Design review of a minibinder against a Xanthomonadales dehydratase

The target was a dehydratase from Xanthomonadales.

Target sequence: MEFVVGHDHPSLPGHFPGRPLVPGVLVLDHVLAAIELRHGPLGALRLPQVKFASPLLPGEAARVELEGGAPRWRFRVLRDATLIASGEVVQS

Starting binder sequence: REVTARVRRDDGPAVEVYVDGRRIAVFAIDADDRVGVRVRVTERDGITIAEFELRLERWRGTATATADAARGEATFDLELERLQ

Structure prediction before any mutation:
């Protein structure tokens, strides 16, 4: 699933004048949305080891890559070939 | 390589993760604007551990961020429950 956070997103104004970046929570929101789109609503979750490797800026296209299925998915968030974030999602 | 976690307590409270002075991640903290931000930070031997509450669009929960300066790594362990 591809996504772009626009420069006018409400979460951005407080994150640096002149140089905003996409908050990590917003990146994870997109990961969870990608899973729910494919696999239906999820209940309680654990993400046991999330890593952020590079910042994502507003206007940059990113995509969510998913592997696995209930109760455990692995994800990567990429901008082209650059890893933004990776980790696992586990149903509790 | 220098990895740090910093807590921002005012206006958009968050945990920020830096690598070599460059911010690479920001986690908004689930704050009741009227009761302040709850976060616990422990630093020892180049390892920073931050425990905090956070909210995503449809989820809320807790997180533990671990920044290990010697390894140049930062990781997050989250436990979430759905808001709906």
């Amino acid at each position: 699933m591809e996504f772009v956070v626009g420069h006018d997103h409400p979460s951005l104004p407080g994150h640096f004048p002149g140089r905003p970046l996409v908050p990590g929570v917003l990146v994870l929101d997109h990961v969870l949305a990608a899973i729910e789109l494919r696999h239906g609503p999820l209940g309680a979750l654990r993400l046991p080891q999330v890593k952020f490797a590079s910042p994502l800026l507003p206007g940059e296209a990113a995509r969510v890559e998913l592997e696995g299925g209930a109760p455990r998915w692995r994800f990567r968030v990429l901008r082209d070939a650059t890893l933004i974030a990776s980790g696992e999602v586990v149903q509790s | 390589r220098e990895v740090t976690a910093r807590v921002r307590r005012d206006d958009g409270p968050a945990v920020e993760v830096y690598v070599d002075g460059r911010r690479i991640a920001v986690f908004a903290i689930d704050a009741d604007d009227r009761v302040g931000v709850r976060v616990r930070v422990t630093e020892r031997d180049g390892i920073t551990i931050a425990e905090f509450e956070l909210r995503l669009e449809r989820w809320r929960g807790t997180a533990t961020a671990t920044a290990d300066a010697a390894r140049g790594e930062a990781t997050f362990d989250l436990e979430l429950e759905r808001l709906q």

Every structure and every effect on binding described here was computed, and none was measured.

Trial 1 introduced p.Arg8Ile/p.Glu57Ala. Against the parent sequence, here the starting binder, the variant was predicted to tie on affinity and was not kept. Binder position 8 had no stable contact either way. Ala57 preserved the loop's backbone hydrogen bond to target Asp29 while removing a negative charge beside it. Neither that change nor a new salt bridge from binder Arg58 to target Glu36 brought an evident advantage.

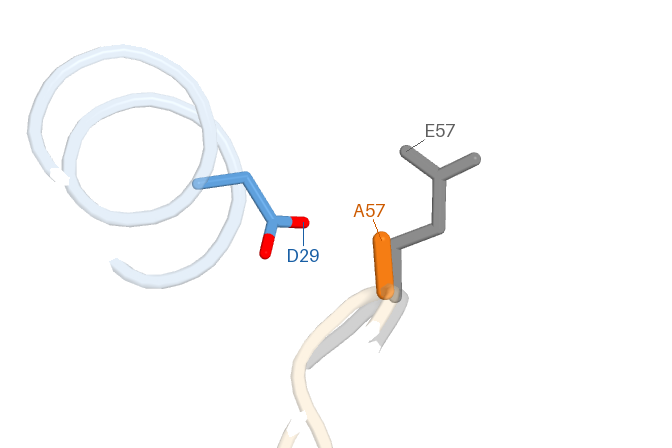
The p.Glu57Ala edit is shown beside target Asp29, with the old side chain gray, the new one orange and the target blue. Dashes in these pictures mark polar contacts in a single prediction; only those that persist from model to model count as bonds in the text.

Trial 2 tested p.Asp77Glu/p.Arg82Val, and predicted affinity versus the parent sequence was far lower. On binder strand 7, Asp77 had formed a salt bridge with target Arg46, and Arg82 another with target Glu36. The variant could not be placed reliably on the target. Valine cannot form a salt bridge and glutamate reaches farther than aspartate, so either edit could have contributed.

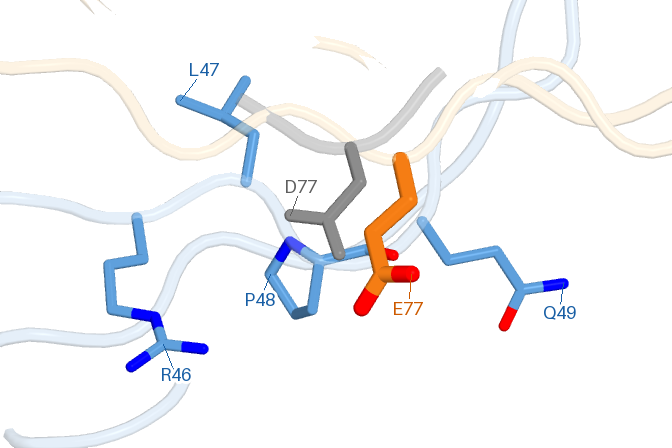
The p.Asp77Glu edit is shown with target Arg46, Leu47, Pro48 and Gln49.

Trial 3 made p.Trp59Leu/p.Phe76Val. Relative to the parent sequence, it was expected to bind far worse. Binder Trp59 had rested against target Leu32, Leu42, Gly43 and Leu45, while binder Phe76 lay against target Phe52. No dependable binding arrangement emerged. Both replacements were still hydrophobic, suggesting that size or aromatic shape mattered at one or both sites.

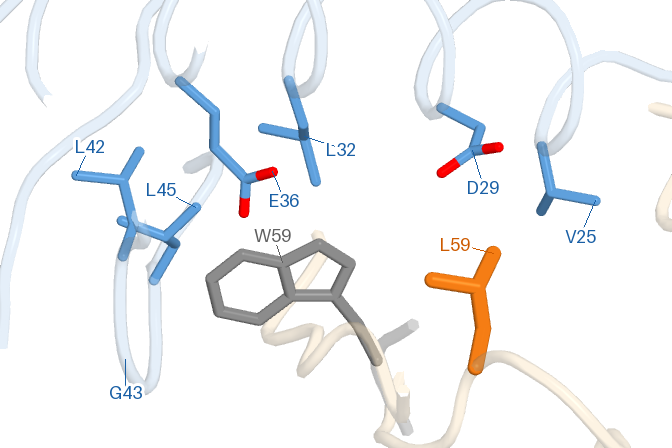
The p.Trp59Leu edit is shown among target Leu32, Glu36, Leu42, Gly43 and Leu45.

For trial 4, p.Arg8Tyr/p.Arg23Asp, the predicted outcome was essentially no change in affinity, and the parent sequence stayed. Binder position 8 again made no lasting contact. Binder position 23 exchanged packing against target Leu21 for a salt bridge with target Arg19. It seemed to tolerate charge reversal, perhaps because this target loop offered both nonpolar and charged partners.

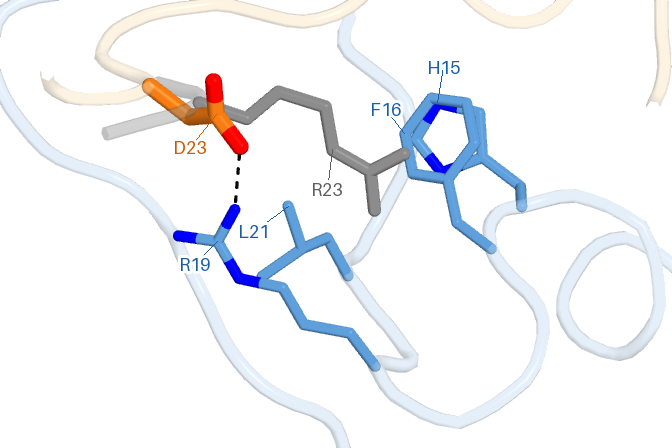
The p.Arg23Asp edit is shown with target His15, Phe16, Arg19 and Leu21.

Trial 5 combined p.Trp59Glu/p.Ala74Met. Against the parent sequence, the variant lost heavily on predicted affinity. Binder Ala74 had only grazed target Val50, Lys51 and Phe52, and the new complex was too uncertain to interpret. A carboxylate would plausibly suit the leucine-rich target patch under binder Trp59 poorly, although the bulkier methionine might also have interfered.

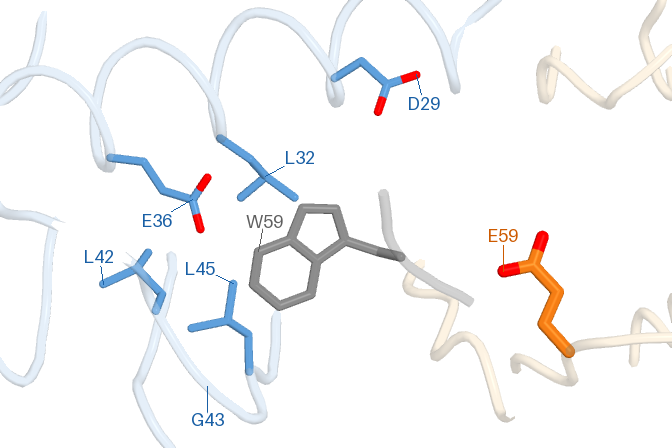
The p.Trp59Glu edit is shown near target Leu32, Glu36, Leu42 and Leu45, with the variant laid onto the earlier pose.

In trial 6, p.Glu57Asp/p.Asp77Asn had a computed affinity similar to that of the parent sequence and was set aside. Binder Asp57 kept the backbone hydrogen bond to target Asp29. Binder Asn77 still touched target Pro48 but gave up the salt bridge with target Arg46. That bridge therefore appeared dispensable, at least in this pairing.

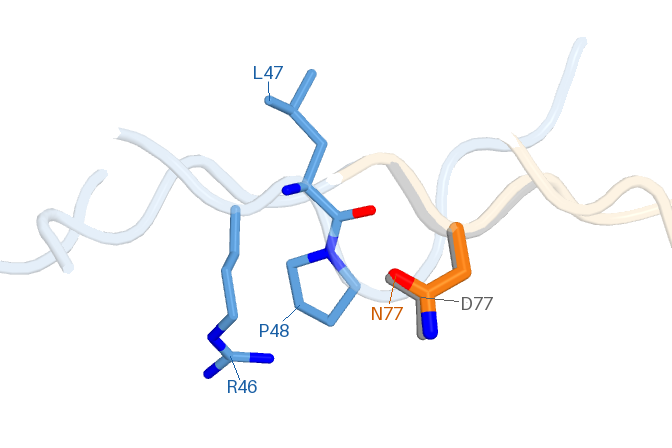
The p.Asp77Asn edit is shown with target Arg46, Leu47 and Pro48.

Trial 7 introduced p.Ala5Leu/p.Ile49Val. Relative to the parent sequence, it was predicted to bind far better, and both edits were carried forward. Neither binder position, on strands 1 and 5, made stable target contact before or after, although binder Ile24 gained contact with target Ala53. The pair may have adjusted the binder's own packing, but the contacts did not explain so large a gain or separate the two edits.

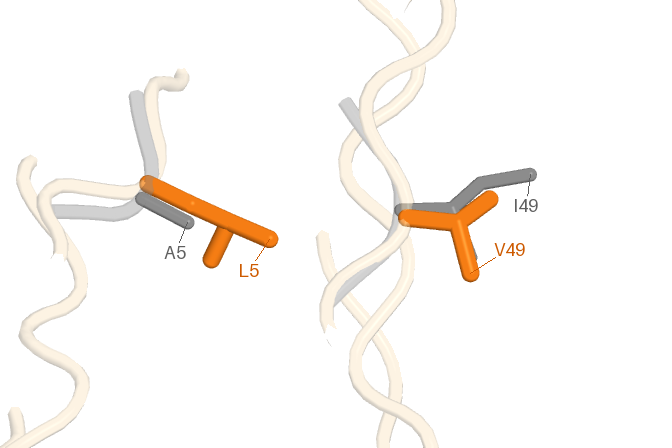
The p.Ala5Leu/p.Ile49Val edits are shown, with no target residue near enough to draw.

For trial 8, p.Ile29Tyr/p.Trp59Phe, the predicted outcome was a loss of affinity against the new parent sequence. Binder position 29 had no persistent contact in either form. Phe59 still lay against target Leu32, Glu36 and Leu45 and also reached Leu42, but lacked the hydrogen bond that Trp59 made to the backbone of target Gly43. Phenylalanine has no ring NH to donate, which may explain the loss.

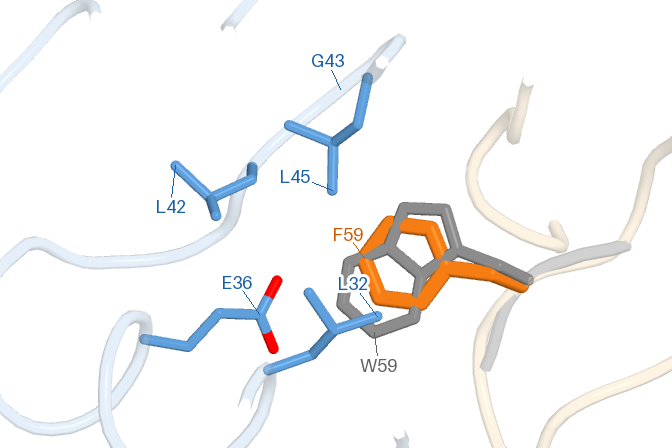
The p.Trp59Phe edit is shown with target Leu32, Glu36, Leu42, Gly43 and Leu45.

Trial 9 tested p.Arg23Phe/p.Thr75Gly. Against the parent sequence, the variant lost by a wide margin on modelled affinity. Binder Phe23 reached target Phe16 as well as Leu21. However, where binder Thr75 had packed against target Gln49 and Lys51, glycine only brushed Val50, and binder Ile24 and Leu56 also lost contacts. Threonine favors a strand conformation while glycine is flexible, so strand 7 may have loosened.

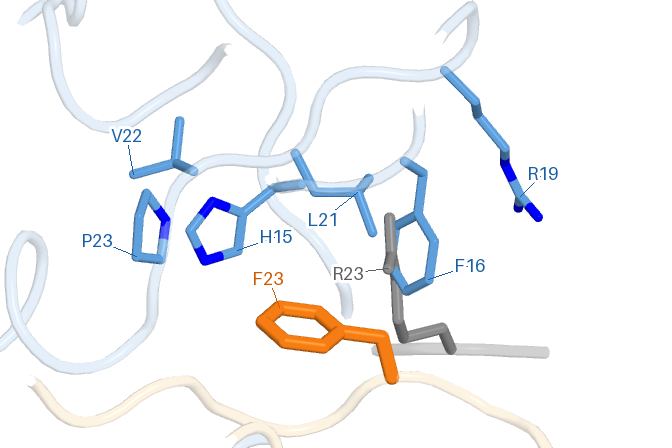
The p.Arg23Phe edit is shown near target Phe16, Arg19, Leu21 and Pro23.

Trial 10 made p.Ile24Met/p.Glu79Leu, and predicted affinity versus the parent sequence was much lower. Binder Ile24 had sat against target Ala53 and Pro55, whereas methionine found no steady partner. Binder position 79 moved from target Arg46 to Pro48. The binder shifted, losing the bond from its Trp59 to target Gly43 and the salt bridge from its Glu73 to target Lys51. Either edit could have prompted the movement.

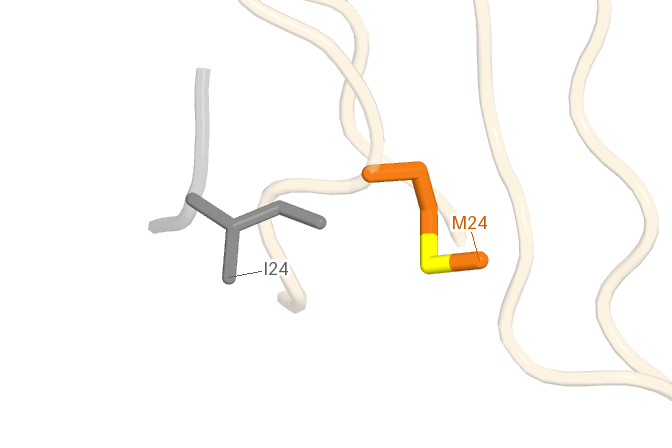
The p.Ile24Met edit is shown with the old binder laid onto the new pose and no target residue near enough to draw.

Trial 11 combined p.Ala25Ser/p.Leu78Lys. Relative to the parent sequence, it was expected to bind far worse. Binder Ala25 had touched target Phe52, and binder Leu78 had met target Leu47 through both side chain and backbone. The variant had no trustworthy placement. Both edits put polar groups against nonpolar surface, where shedding their water would probably be costly.

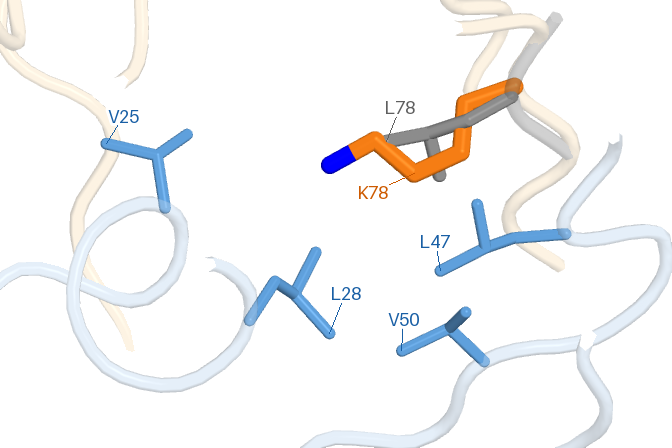
The p.Leu78Lys edit is shown with target Val25, Leu28, Leu47 and Val50.

For trial 12, p.Leu56Ala/p.Arg58Ser, the predicted outcome was a loss of affinity. Binder Leu56 had covered target Val25 and Asp29, but alanine reached only Val25. Serine lost the faint contact of binder Arg58 with target Asp29 and Glu36. The hydrogen bonds from neighboring binder Glu57 and Trp59 to the target also disappeared, suggesting that the smaller side chains left this loop less well seated.

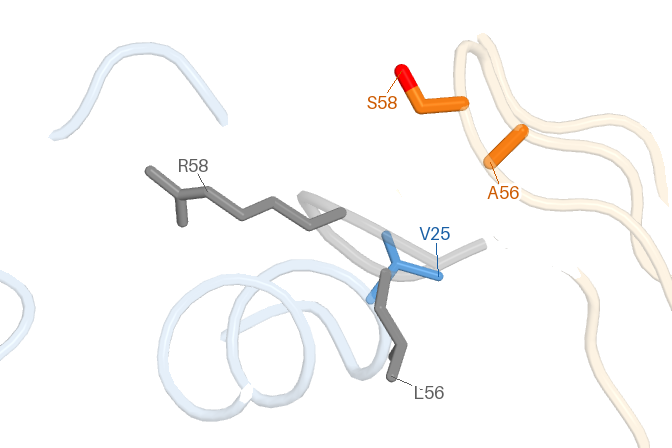
The p.Leu56Ala/p.Arg58Ser edits are shown with target Val25, the old binder laid onto the new pose.

Trial 13 introduced p.Phe76Ile/p.Leu78Gln. Against the parent sequence, the variant lost on computed affinity. Both positions kept their backbone hydrogen bonds, to target Val50 and Leu47 respectively, and Gln78 still packed against Leu47. Binder Ile76, however, no longer reached target Phe52, and binder Phe27 lost target Leu28. The strand pairing survived, so poorer hydrophobic packing beside it was a plausible cause.

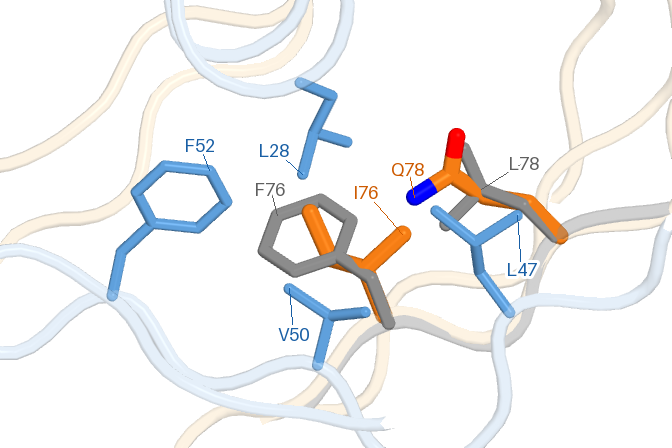
The p.Phe76Ile/p.Leu78Gln edits are shown with target Leu28, Leu47, Val50 and Phe52.

In trial 14, p.Arg22Ile/p.Arg55Ile had far lower predicted affinity than the parent sequence. Binder Arg22 had only skimmed target Pro55, as binder Arg55 had target Val25, and neither isoleucine made stable contact. These small differences did not explain the result. Replacing charged residues with hydrophobic ones may have affected the binder itself.

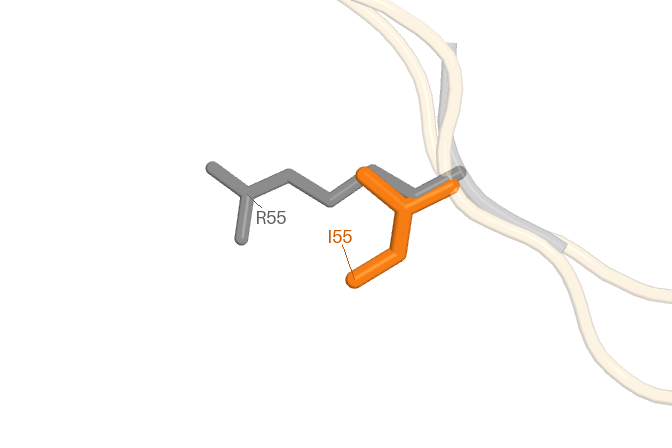
The p.Arg55Ile edit is shown, with no target residue near enough to draw.

Trial 15 tested p.Ile24Phe/p.Phe76Gln. Relative to the parent sequence, it was predicted to bind much worse. Binder Phe24 spread across target Phe52 through Pro55, while binder Gln76 still touched Phe52 and added a backbone hydrogen bond to target Gln49. Meanwhile binder Val26 lost target Leu21, and binder Phe27 lost target Val25 and Leu28. The local gains apparently came at the expense of neighboring hydrophobic packing.

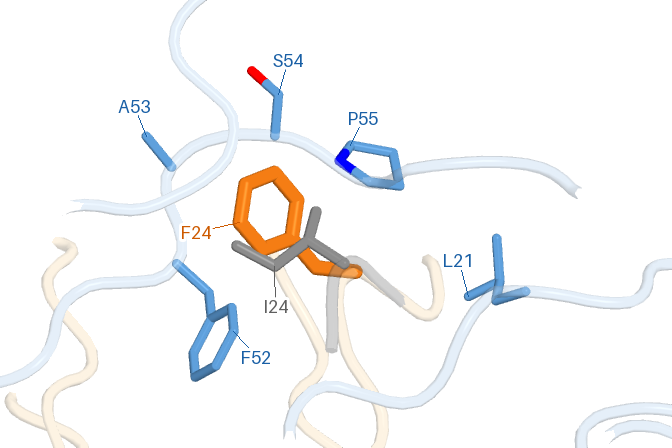
The p.Ile24Phe edit is shown with target Leu21, Phe52, Ala53, Ser54 and Pro55.

Trial 16 made p.Phe76Met/p.Leu78Val, and modelled affinity versus the parent sequence was far lower. The backbone hydrogen bonds held, and binder Val78 still touched target Leu47. Binder Met76 lost target Phe52, and binder Phe27 again lost target Leu28. That last change had also accompanied isoleucine and glutamine at position 76, suggesting that the Phe76 ring helped to position Phe27.

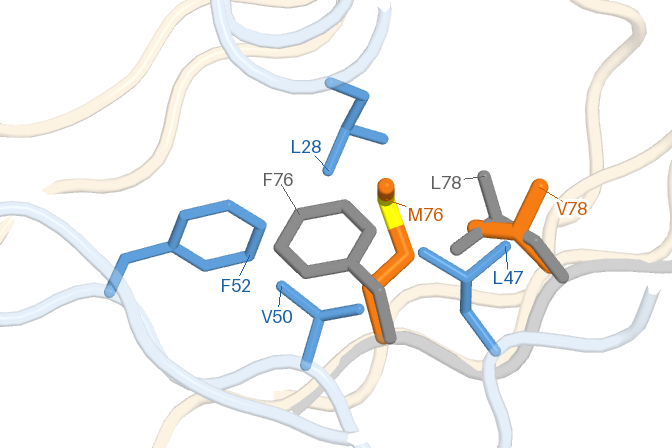
The p.Phe76Met/p.Leu78Val edits are shown with target Leu28, Leu47, Val50 and Phe52.

For trial 17, p.Ala28Leu/p.Leu78Ile, the predicted outcome was a gain of affinity, and the variant became the parent sequence. Binder Leu28 reached target Pro23, where alanine had made no stable contact. Binder Ile78 kept its backbone bond to target Leu47 but no longer packed against it. Binder Arg23 and Leu56 gained target Phe16 and Leu32 respectively, and binder Arg58 formed a salt bridge with target Glu36. Covering the nonpolar proline ring may have helped, but neither edit was tested alone.

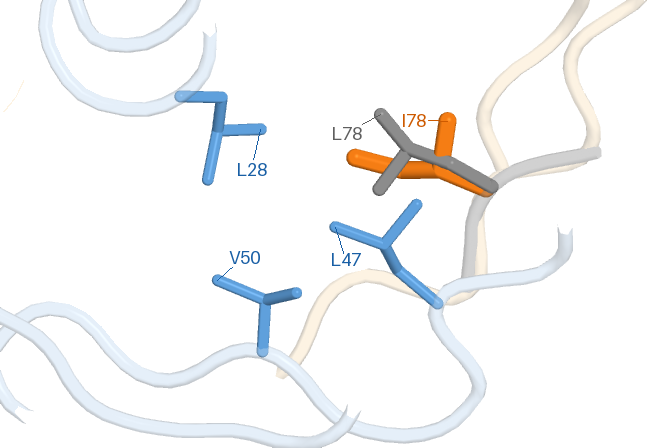
The p.Leu78Ile edit is shown with target Leu28, Leu47 and Val50.

Trial 18 combined p.Glu73Arg/p.Leu80Phe. Against the parent sequence, the variant lost heavily on predicted affinity. Binder Glu73 had formed a salt bridge with target Lys51, while binder Leu80 paired with the backbone of target Leu45 and lay against Leu47. No reliable complex was obtained. Repulsion between arginine and lysine, or crowding by the larger ring, could have been responsible.

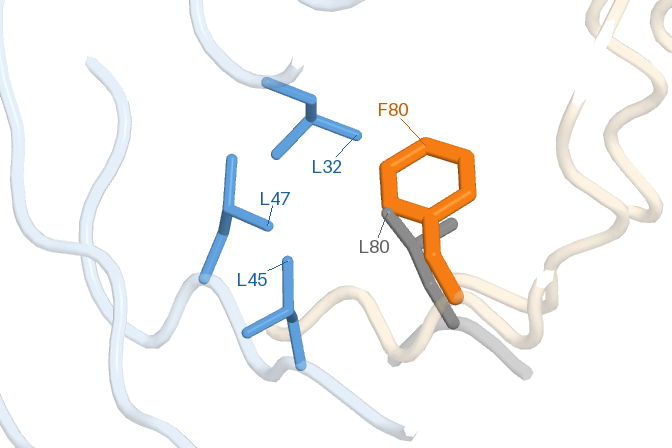
The p.Leu80Phe edit is shown with target Leu32, Leu45 and Leu47.

The best design overall came from trial 17. It carried p.Ala5Leu/p.Ala28Leu/p.Ile49Val/p.Leu78Ile, had a confidently modelled interface and was predicted to bind far better than the starting binder.

Final binder sequence: REVTLRVRRDDGPAVEVYVDGRRIAVFLIDADDRVGVRVRVTERDGITVAEFELRLERWRGTATATADAARGEATFDIELERLQ

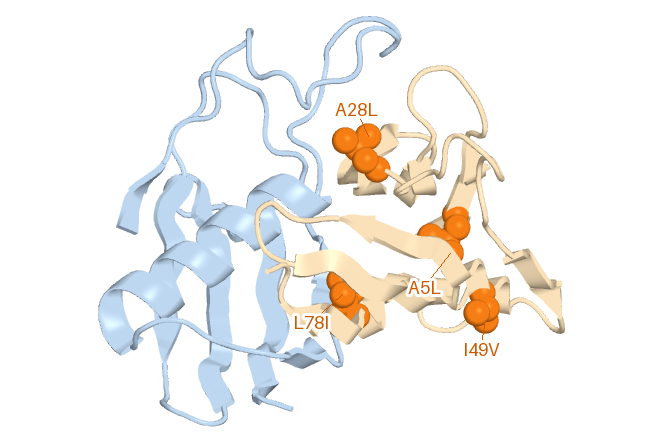
The whole final complex is shown with the target pale blue, the binder pale orange and the side chains that differ from the start as orange spheres.

The predictions favored backbone pairing supported by well-fitted hydrophobic side chains. Binder positions 76, 78 and 80 hydrogen-bonded to the backbone of target Val50, Leu47 and Leu45, and binder Val26 to that of target Gly24. Around these bonds, the preferred binder residues were aromatic Phe76 against target Phe52, aliphatic residues at 78 and 80, and Trp59, which both covered the patch around target Leu32 and bonded to Gly43. Binder Ile24, Phe27, Leu28 and Leu56 extended the nonpolar surface over target Pro55, Leu28, Pro23 and Val25 respectively. Away from the interface, binder Leu5 and Val49 were favored as a pair.

The best design also retained Thr75 on the pairing strand, with Glu73 and Arg82 opposite target Lys51 and Glu36, whereas binder positions 23, 57 and 77 tolerated some changes of charge. The predictions argued against replacing binder Trp59, Phe76 or Ile24, shrinking Leu56, putting glycine in the pairing strand, setting polar groups against hydrophobic patches, and exchanging the peripheral Arg22 and Arg55 for isoleucine. Because every trial changed two residues, each preference at a single position remained an inference.